Scientist: The target is a heavy-metal-associated domain-containing protein from Streptococcus: METIYKIKGMTCAGCAKTVTEKLESVLGIQSIEISLENEEVKVTGYPLTFLLKRALRGTKFEISRSH

The starting minibinder is: PSELERLALNLERVINSDEEIEASLRAKRSGDKEAYANTPVMRHFFNGLRIIFGDEPSEEKEEYYDEMMAAKSKEEARAVLEKMYNKAKEKIAQ

The two are predicted to dock like this:
Amino acid sequence: METIYKIKGMTCAGCAKTVTEKLESVLGIQSIEISLENEEVKVTGYPLTFLLKRALRGTKFEISRSH
Amino acid sequence: PSELERLALNLERVINSDEEIEASLRAKRSGDKEAYANTPVMRHFFNGLRIIFGDEPSEEKEEYYDEMMAAKSKEEARAVLEKMYNKAKEKIAQ
């Protein structure tokens, strides 16, 4: 199951690494694929949006469903 | 049968299976997040959050999740599953 999220503020490779590390710790995530060009994250597994938001709490990054 | 009806059947099955509940708790204690997330109990639990409450964040959805994460015994885990089962049955009756 693949879900696409938009990540505002993810503008560089260092940002992408930080986002990956924060989101990979979330229960239900199987894999993460970053697109800096589109400012998107493709998530496989059973993502719960509120957990992704919790994982990024305190950072400059804002996450939302791409739909 | 509807998505809610299928969920209720699946929840009832895992609720009545000490083996499946204990397996989920063993996976949880192991620290292997992928194994835990893929136990039948947790798959039905995650699916239930989505089916019952939709995709939008909500305090009620977060409460279910937090209660399940805090569960350390079969009785505690089963109680959360039963709560979800009752919620599913309530929505079916609407």
């Amino acid at each position: 199951m693949e879900t696409i999220y938009k990540i505002k503020g993810m503008t560089c490779a260092g940002c992408a690494k930080t986002v990956t590390e924060k989101l990979e710790s979330v229960l239900g995530i199987q894999s993460i694929e970053i697109s800096l060009e589109n400012e998107e994250v493709k998530v496989t597994g059973y993502p719960l949006t509120f957990l992704l938001k919790r994982a990024l709490r305190g950072t400059k990054f804002e996450i939302s469903r791409s739909h | 049968p509807s998505e809610l009806e299928r969920l209720a059947l699946n929840l009832e099955r895992v609720i009545n299976s000490d083996e499946e509940i204990e397996a989920s708790l063993r996976a949880k204690r192991s620290g292997d997040k992928e194994a835990y997330a893929n136990t039948p109990v947790m798959r039905h639990f995650f699916n239930g959050l989505r089916i019952i409450f939709g995709d939008e964040p909500s305090e009620e959805k977060e409460e279910y999740y937090d209660e399940m994460m805090a569960a350390k015994s079969k009785e505690e885990a089963r109680a959360v599953l039963e709560k979800m089962y009752n919620k599913a049955k309530e929505k079916i009756a609407q």

Where do they meet?

Colleague: Binder Y36, A37, F46, L49, Y65 and M69 cover a hydrophobic patch formed by target L27, Y46, L48, F50 and L51. Around it, binder E62 and D66 form salt bridges with target R54, D55 pairs with target R65, and K33 hydrogen-bonds to the backbone of target S25. All structures and binding effects here are computed predictions, not laboratory measurements.

Scientist: What happens to binding when the binder carries Y65F/D66E?

Colleague: It probably stays level, so the starting sequence remains the working design. F65 keeps the tyrosine's contacts with target L48, F50 and L51 and adds L27, while E66 still pairs with target R54. Preserving the ring and the charge seems sufficient.

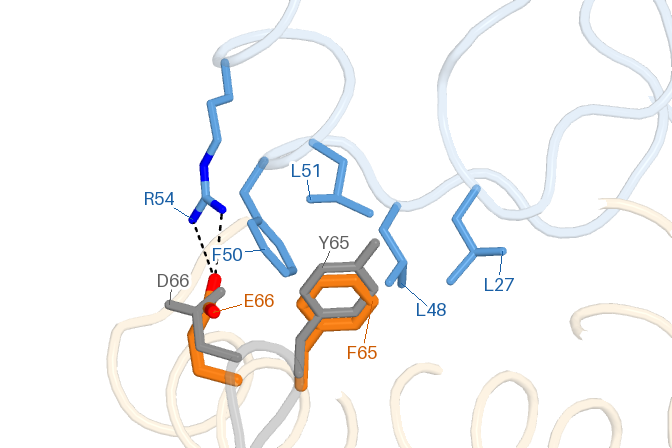
Y65F/D66E is shown with old side chains gray, new ones orange, and target L27, L48, F50, L51 and R54 blue. The close-ups each come from a single predicted structure, whose polar contacts are dashed; the text counts only contacts that most of the models share.

Scientist: How would A37R change engagement with the target?

Colleague: Predicted engagement is about the same, and the mutation is set aside. In helix 3, alanine touches target L27, while arginine also reaches G28 and Y46. Binder F46 loses its own contact with target Y46.

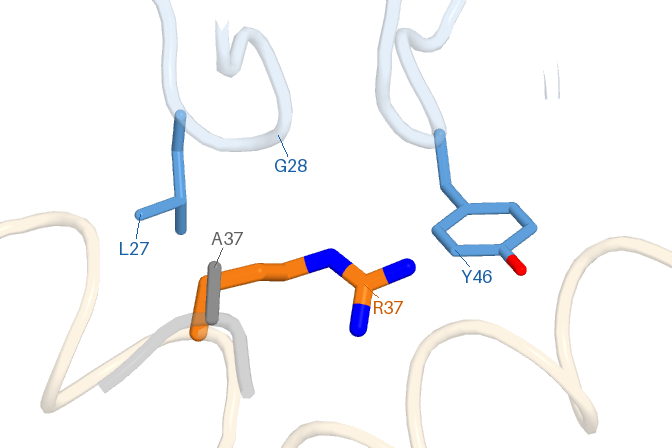
A37R is shown beside target L27, G28 and Y46.

Scientist: Does A37M cost us anything in binding?

Colleague: No, it is predicted to gain binding, and it joins the working design. Methionine reaches the same target residues as arginine, binder F46 again leaves target Y46, and binder P57 now meets target K53. An uncharged, greasy chain may suit this patch better than a charged one.

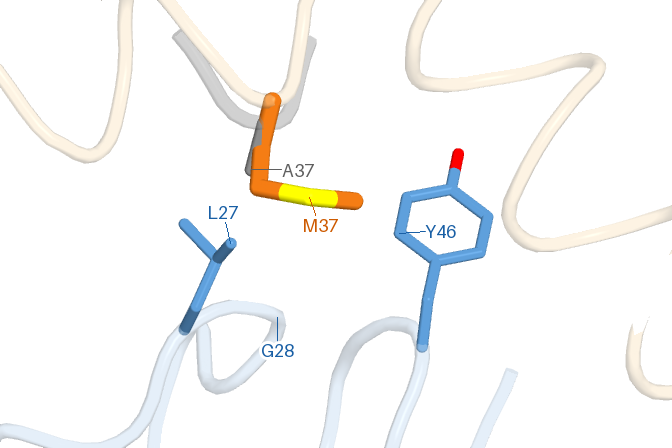
A37M appears with target L27, G28 and Y46.

Scientist: What happens with F46Q/D55E?

Colleague: Binding probably deteriorates sharply. Binder F46, in helix 4, rests against target L27 and L48, and loop residue D55 pairs with target R65. The variant cannot be placed reliably, so its contacts are unknown. A polar glutamine may fit poorly between leucines, but the mutations' effects cannot be separated.

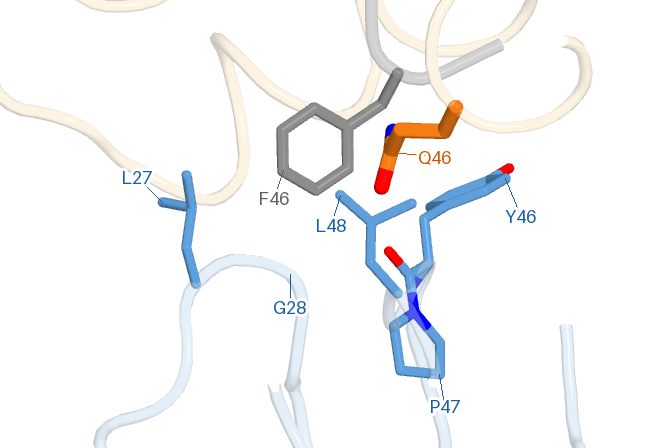
F46Q is shown with target L27, Y46, P47 and L48.

Scientist: How would F46M change engagement?

Colleague: It greatly weakens predicted engagement. Methionine keeps target L48 but gives up L27. Binder M37 also loses target Y46, and binder L49 loses target L48, although binder Y65 picks up target L27. The ring may be supporting the packing around it.

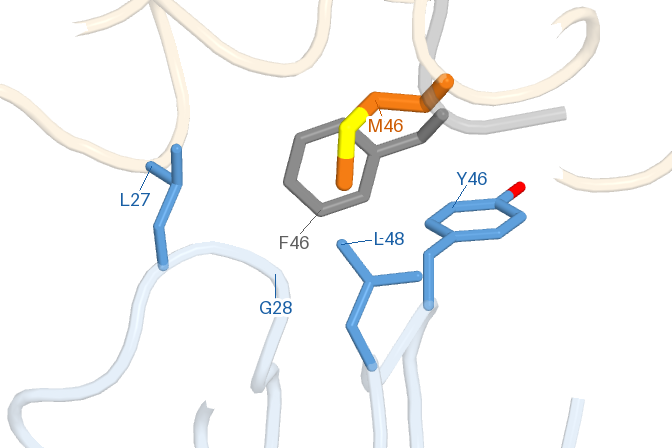
F46M appears beside target L27, G28, Y46 and L48.

Scientist: Does F46L cost us anything?

Colleague: Yes, a large loss of binding is predicted. No trustworthy arrangement emerges to compare with the ring's contacts at target L27 and L48. Hydrophobicity alone seems insufficient here, so size or shape may matter.

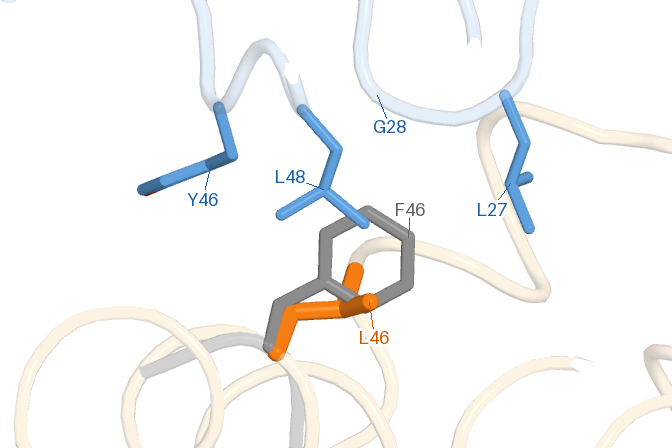
The F46L variant is laid onto the earlier design's pose, with target L27, G28, Y46 and L48.

Scientist: What happens when the binder carries Y65M?

Colleague: Binding probably falls steeply. The helix 5 tyrosine lies against target F50 and L51, whereas the variant's placement is uncertain. Since phenylalanine is tolerated in Y65F/D66E, I infer that the aromatic ring matters more than the hydroxyl.

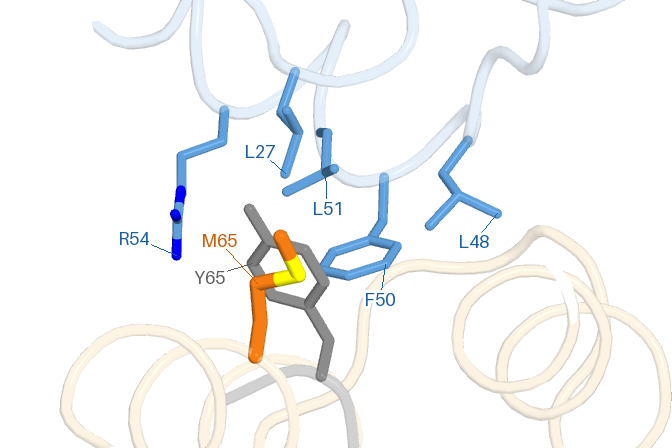
Y65M is shown with target L27, L48, F50, L51 and R54.

Scientist: How would M42F/K61Q change engagement?

Colleague: It strengthens predicted engagement, and both mutations join A37M in the working design. In helix 4, M42 only grazes target L27, while F42 settles against L27 and Y46. In helix 5, Q61 touches target F50 as lysine does. Binder F46 gains target L51, and binder K33 trades its hydrogen bond to the target backbone at S25 for bonds at V26 and I29. The new ring may cover the patch more fully, but neither mutation can take sole credit.

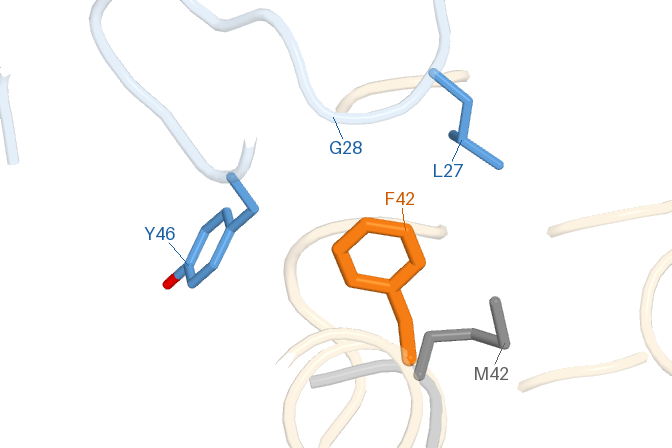
M42F appears with target L27, G28 and Y46.

Scientist: Does M37R cost us anything now?

Colleague: Yes, much of the predicted binding is lost. Arginine keeps target G28 and Y46, reaches Q30 and bonds to the I29 backbone, but leaves L27. Binder K33 gives up the target backbone at E24, V26 and I29 and returns to S25. The positive side chains may be competing for this stretch of backbone.

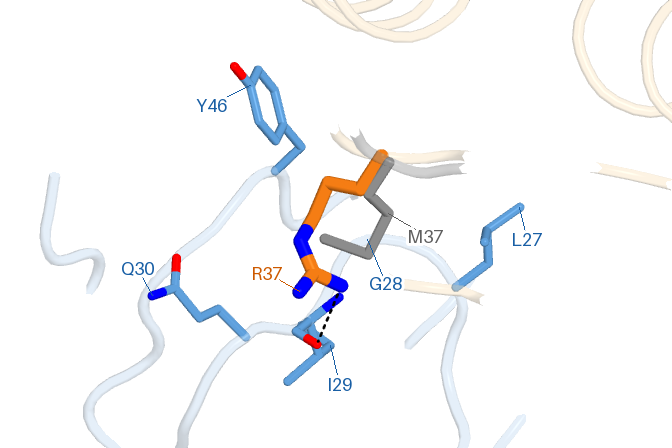
M37R is shown beside target L27, G28, I29, Q30 and Y46.

Scientist: What happens with F46V?

Colleague: Binding probably deteriorates. Phenylalanine spans target L27, L48 and L51, while valine, presumably too short, reaches only L48. Binder K33 again shifts to target S25, and new contacts from binder M37 and F42 apparently do not compensate.

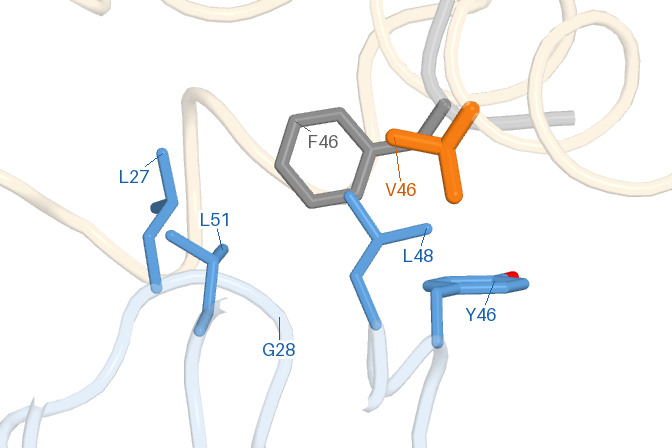
F46V appears with target L27, Y46, L48 and L51.

Scientist: How would M37R/F46M change engagement?

Colleague: Predicted engagement is roughly unchanged, so the working design stands. R37 swaps methionine's packing against target L27 for a bond to its backbone, and touches G28, I29, Q30 and Y46. M46 leaves target L27 and L51, keeps L48 and adds Y46. Binder F42 gains target G28, and binder N47 gains target Y46. This rearrangement may accommodate arginine, but binder K33 still loses its backbone bonds, so the contacts do not fully explain the difference from M37R alone.

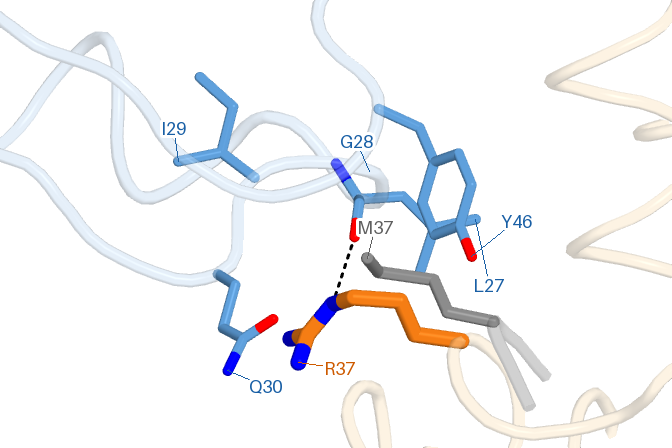
M37R is drawn with target L27, G28, I29, Q30 and Y46.

Scientist: Does F46M alone cost us anything in this background?

Colleague: No, binding is expected to hold, though the working design keeps F46. Methionine again trades target L27 and L51 for Y46. Binder M37 and F42 spread further over the target, and K33 loses only its bond to target I29. The same mutation is very costly before M42F/K61Q, so perhaps F42 now shares the packing load.

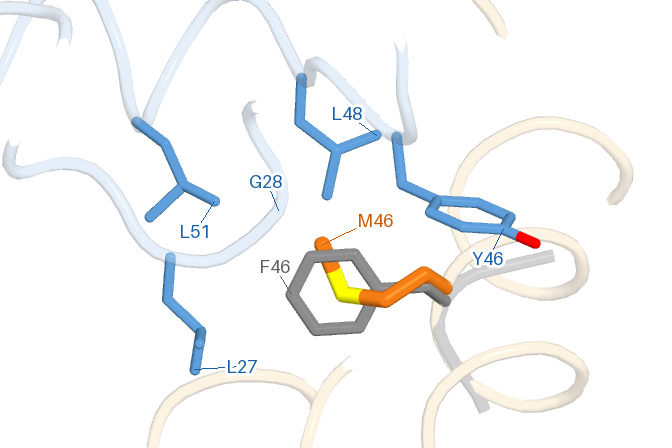
F46M is shown with target L27, Y46, L48 and L51.

Scientist: What happens with M37A/F46K?

Colleague: Binding probably deteriorates severely. Alanine keeps target L27 but loses G28 and Y46. Lysine touches target L48 and bonds to the Y46 backbone, but abandons L27 and L51. Binder K33 loses its backbone bonds too. Despite new contacts around target T49 and F50, shrinking one side chain and charging another likely leaves the hydrophobic patch poorly covered.

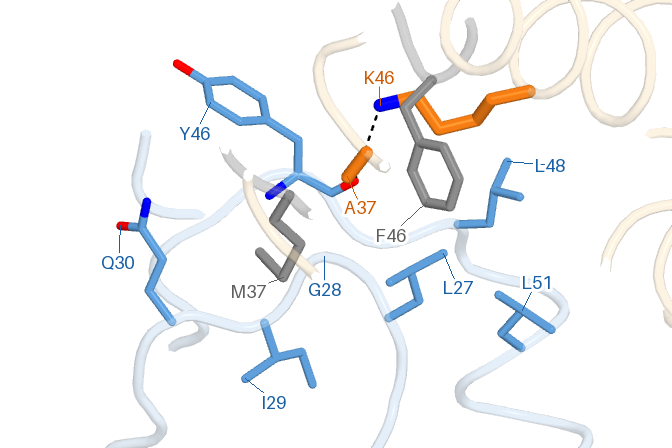
M37A/F46K appears beside target L27, G28, Y46, L48 and L51.

Scientist: How would K33Y change engagement?

Colleague: It greatly weakens modelled engagement. From helix 3, lysine bonds to the target backbone at E24, V26 and I29 and lies along L27. Tyrosine merely brushes target L27, which binder Y36 and M69 also lose. A rigid ring probably cannot replace a flexible amine among backbone carbonyls.

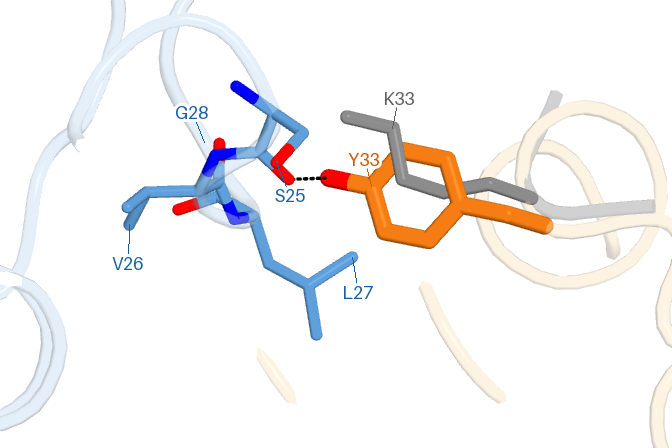
K33Y is shown with the old binder laid onto the new pose, beside target S25, V26, L27 and G28.

Scientist: Does M37A/E62Q cost us anything?

Colleague: Yes, the predicted loss is large. Alanine gives up target G28 and Y46 and scarcely reaches L27, while binder K33 loses target E24, V26 and L27. In helix 5, Q62 stays against target F50, but the salt bridge to target R54 becomes a hydrogen bond. Either mutation, or both, could be responsible.

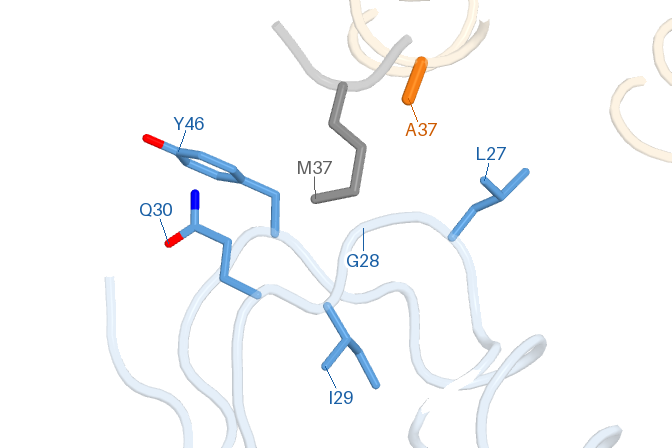
M37A appears with target L27, G28, I29, Q30 and Y46.

Scientist: What happens with K33I?

Colleague: Binding probably drops sharply. Isoleucine makes none of lysine's bonds to the target backbone and only skims target L27. With no other contacts changing, lysine's reach and amine look like the missing ingredients.

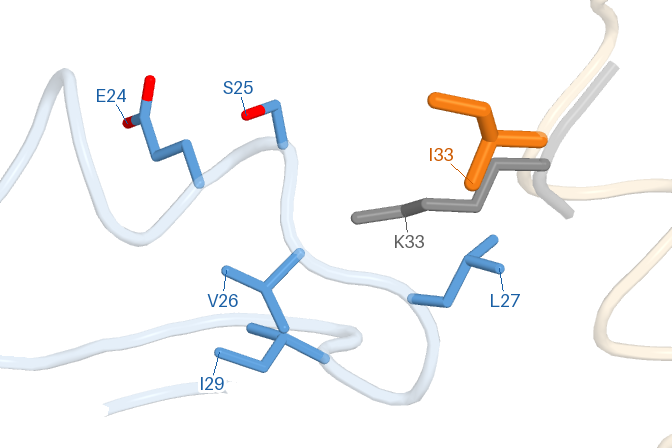
K33I is shown with target E24, S25, V26, L27 and I29.

Scientist: How would D55P change engagement?

Colleague: It weakens predicted engagement. Aspartate pairs with target R65, and its backbone hydrogen-bonds to target T49. Proline simply leans on R65, although binder R50 gains target L48. Proline lacks both the charge and a backbone amide hydrogen, which may explain the decline.

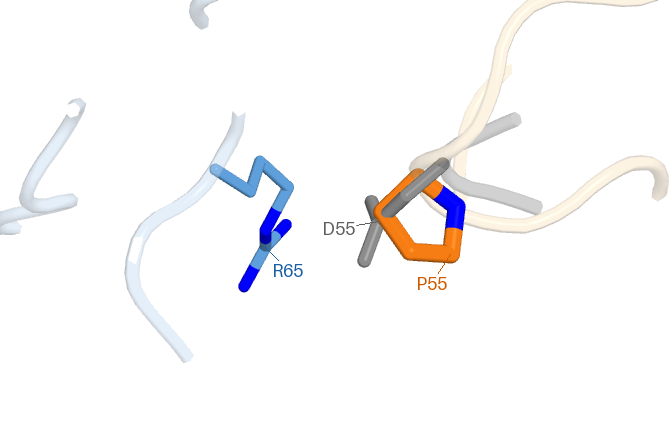
D55P appears beside target R65.

Scientist: Which design comes out best overall?

Colleague: A37M/M42F/K61Q, which has a confidently modelled interface and is predicted to bind far better than the start: PSELERLALNLERVINSDEEIEASLRAKRSGDKEAYMNTPVFRHFFNGLRIIFGDEPSEEQEEYYDEMMAAKSKEEARAVLEKMYNKAKEKIAQ

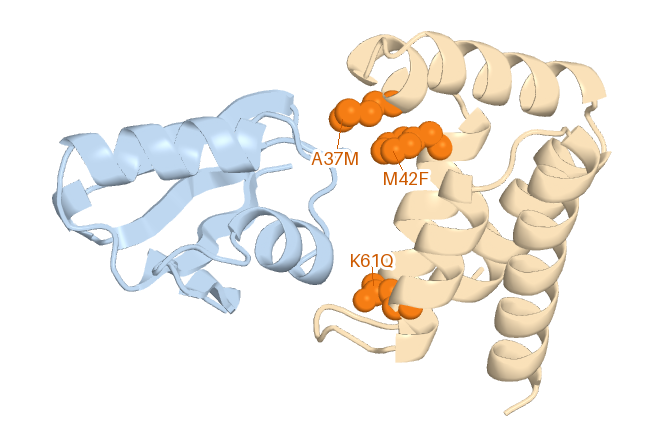
The final complex shows the target in pale blue and the binder in pale orange, with side chains that differ from the start as orange spheres.

Scientist: So what does this target want from a binder?

Colleague: The predictions favor broad hydrophobic cover. That means methionine at binder position 37 and phenylalanine at 42 over target L27 and Y46, although F42 is only assessed together with Q61. It also means phenylalanine at 46 among the target leucines, and an aromatic ring at 65 against target F50 and L51. At the rim, they favor lysine at 33 for the target backbone, aspartate at 55 for target R65, and probably acids at 62 and 66 for target R54.

They disfavor tyrosine or isoleucine at 33, proline at 55, methionine at 65, and branched side chains at 46. Variants with a polar residue at 46 or a return to alanine at 37 also fare poorly, though each carries another mutation. Arginine at 37 and methionine at 46 are tolerated only in some backgrounds, so judge them together with their neighbors.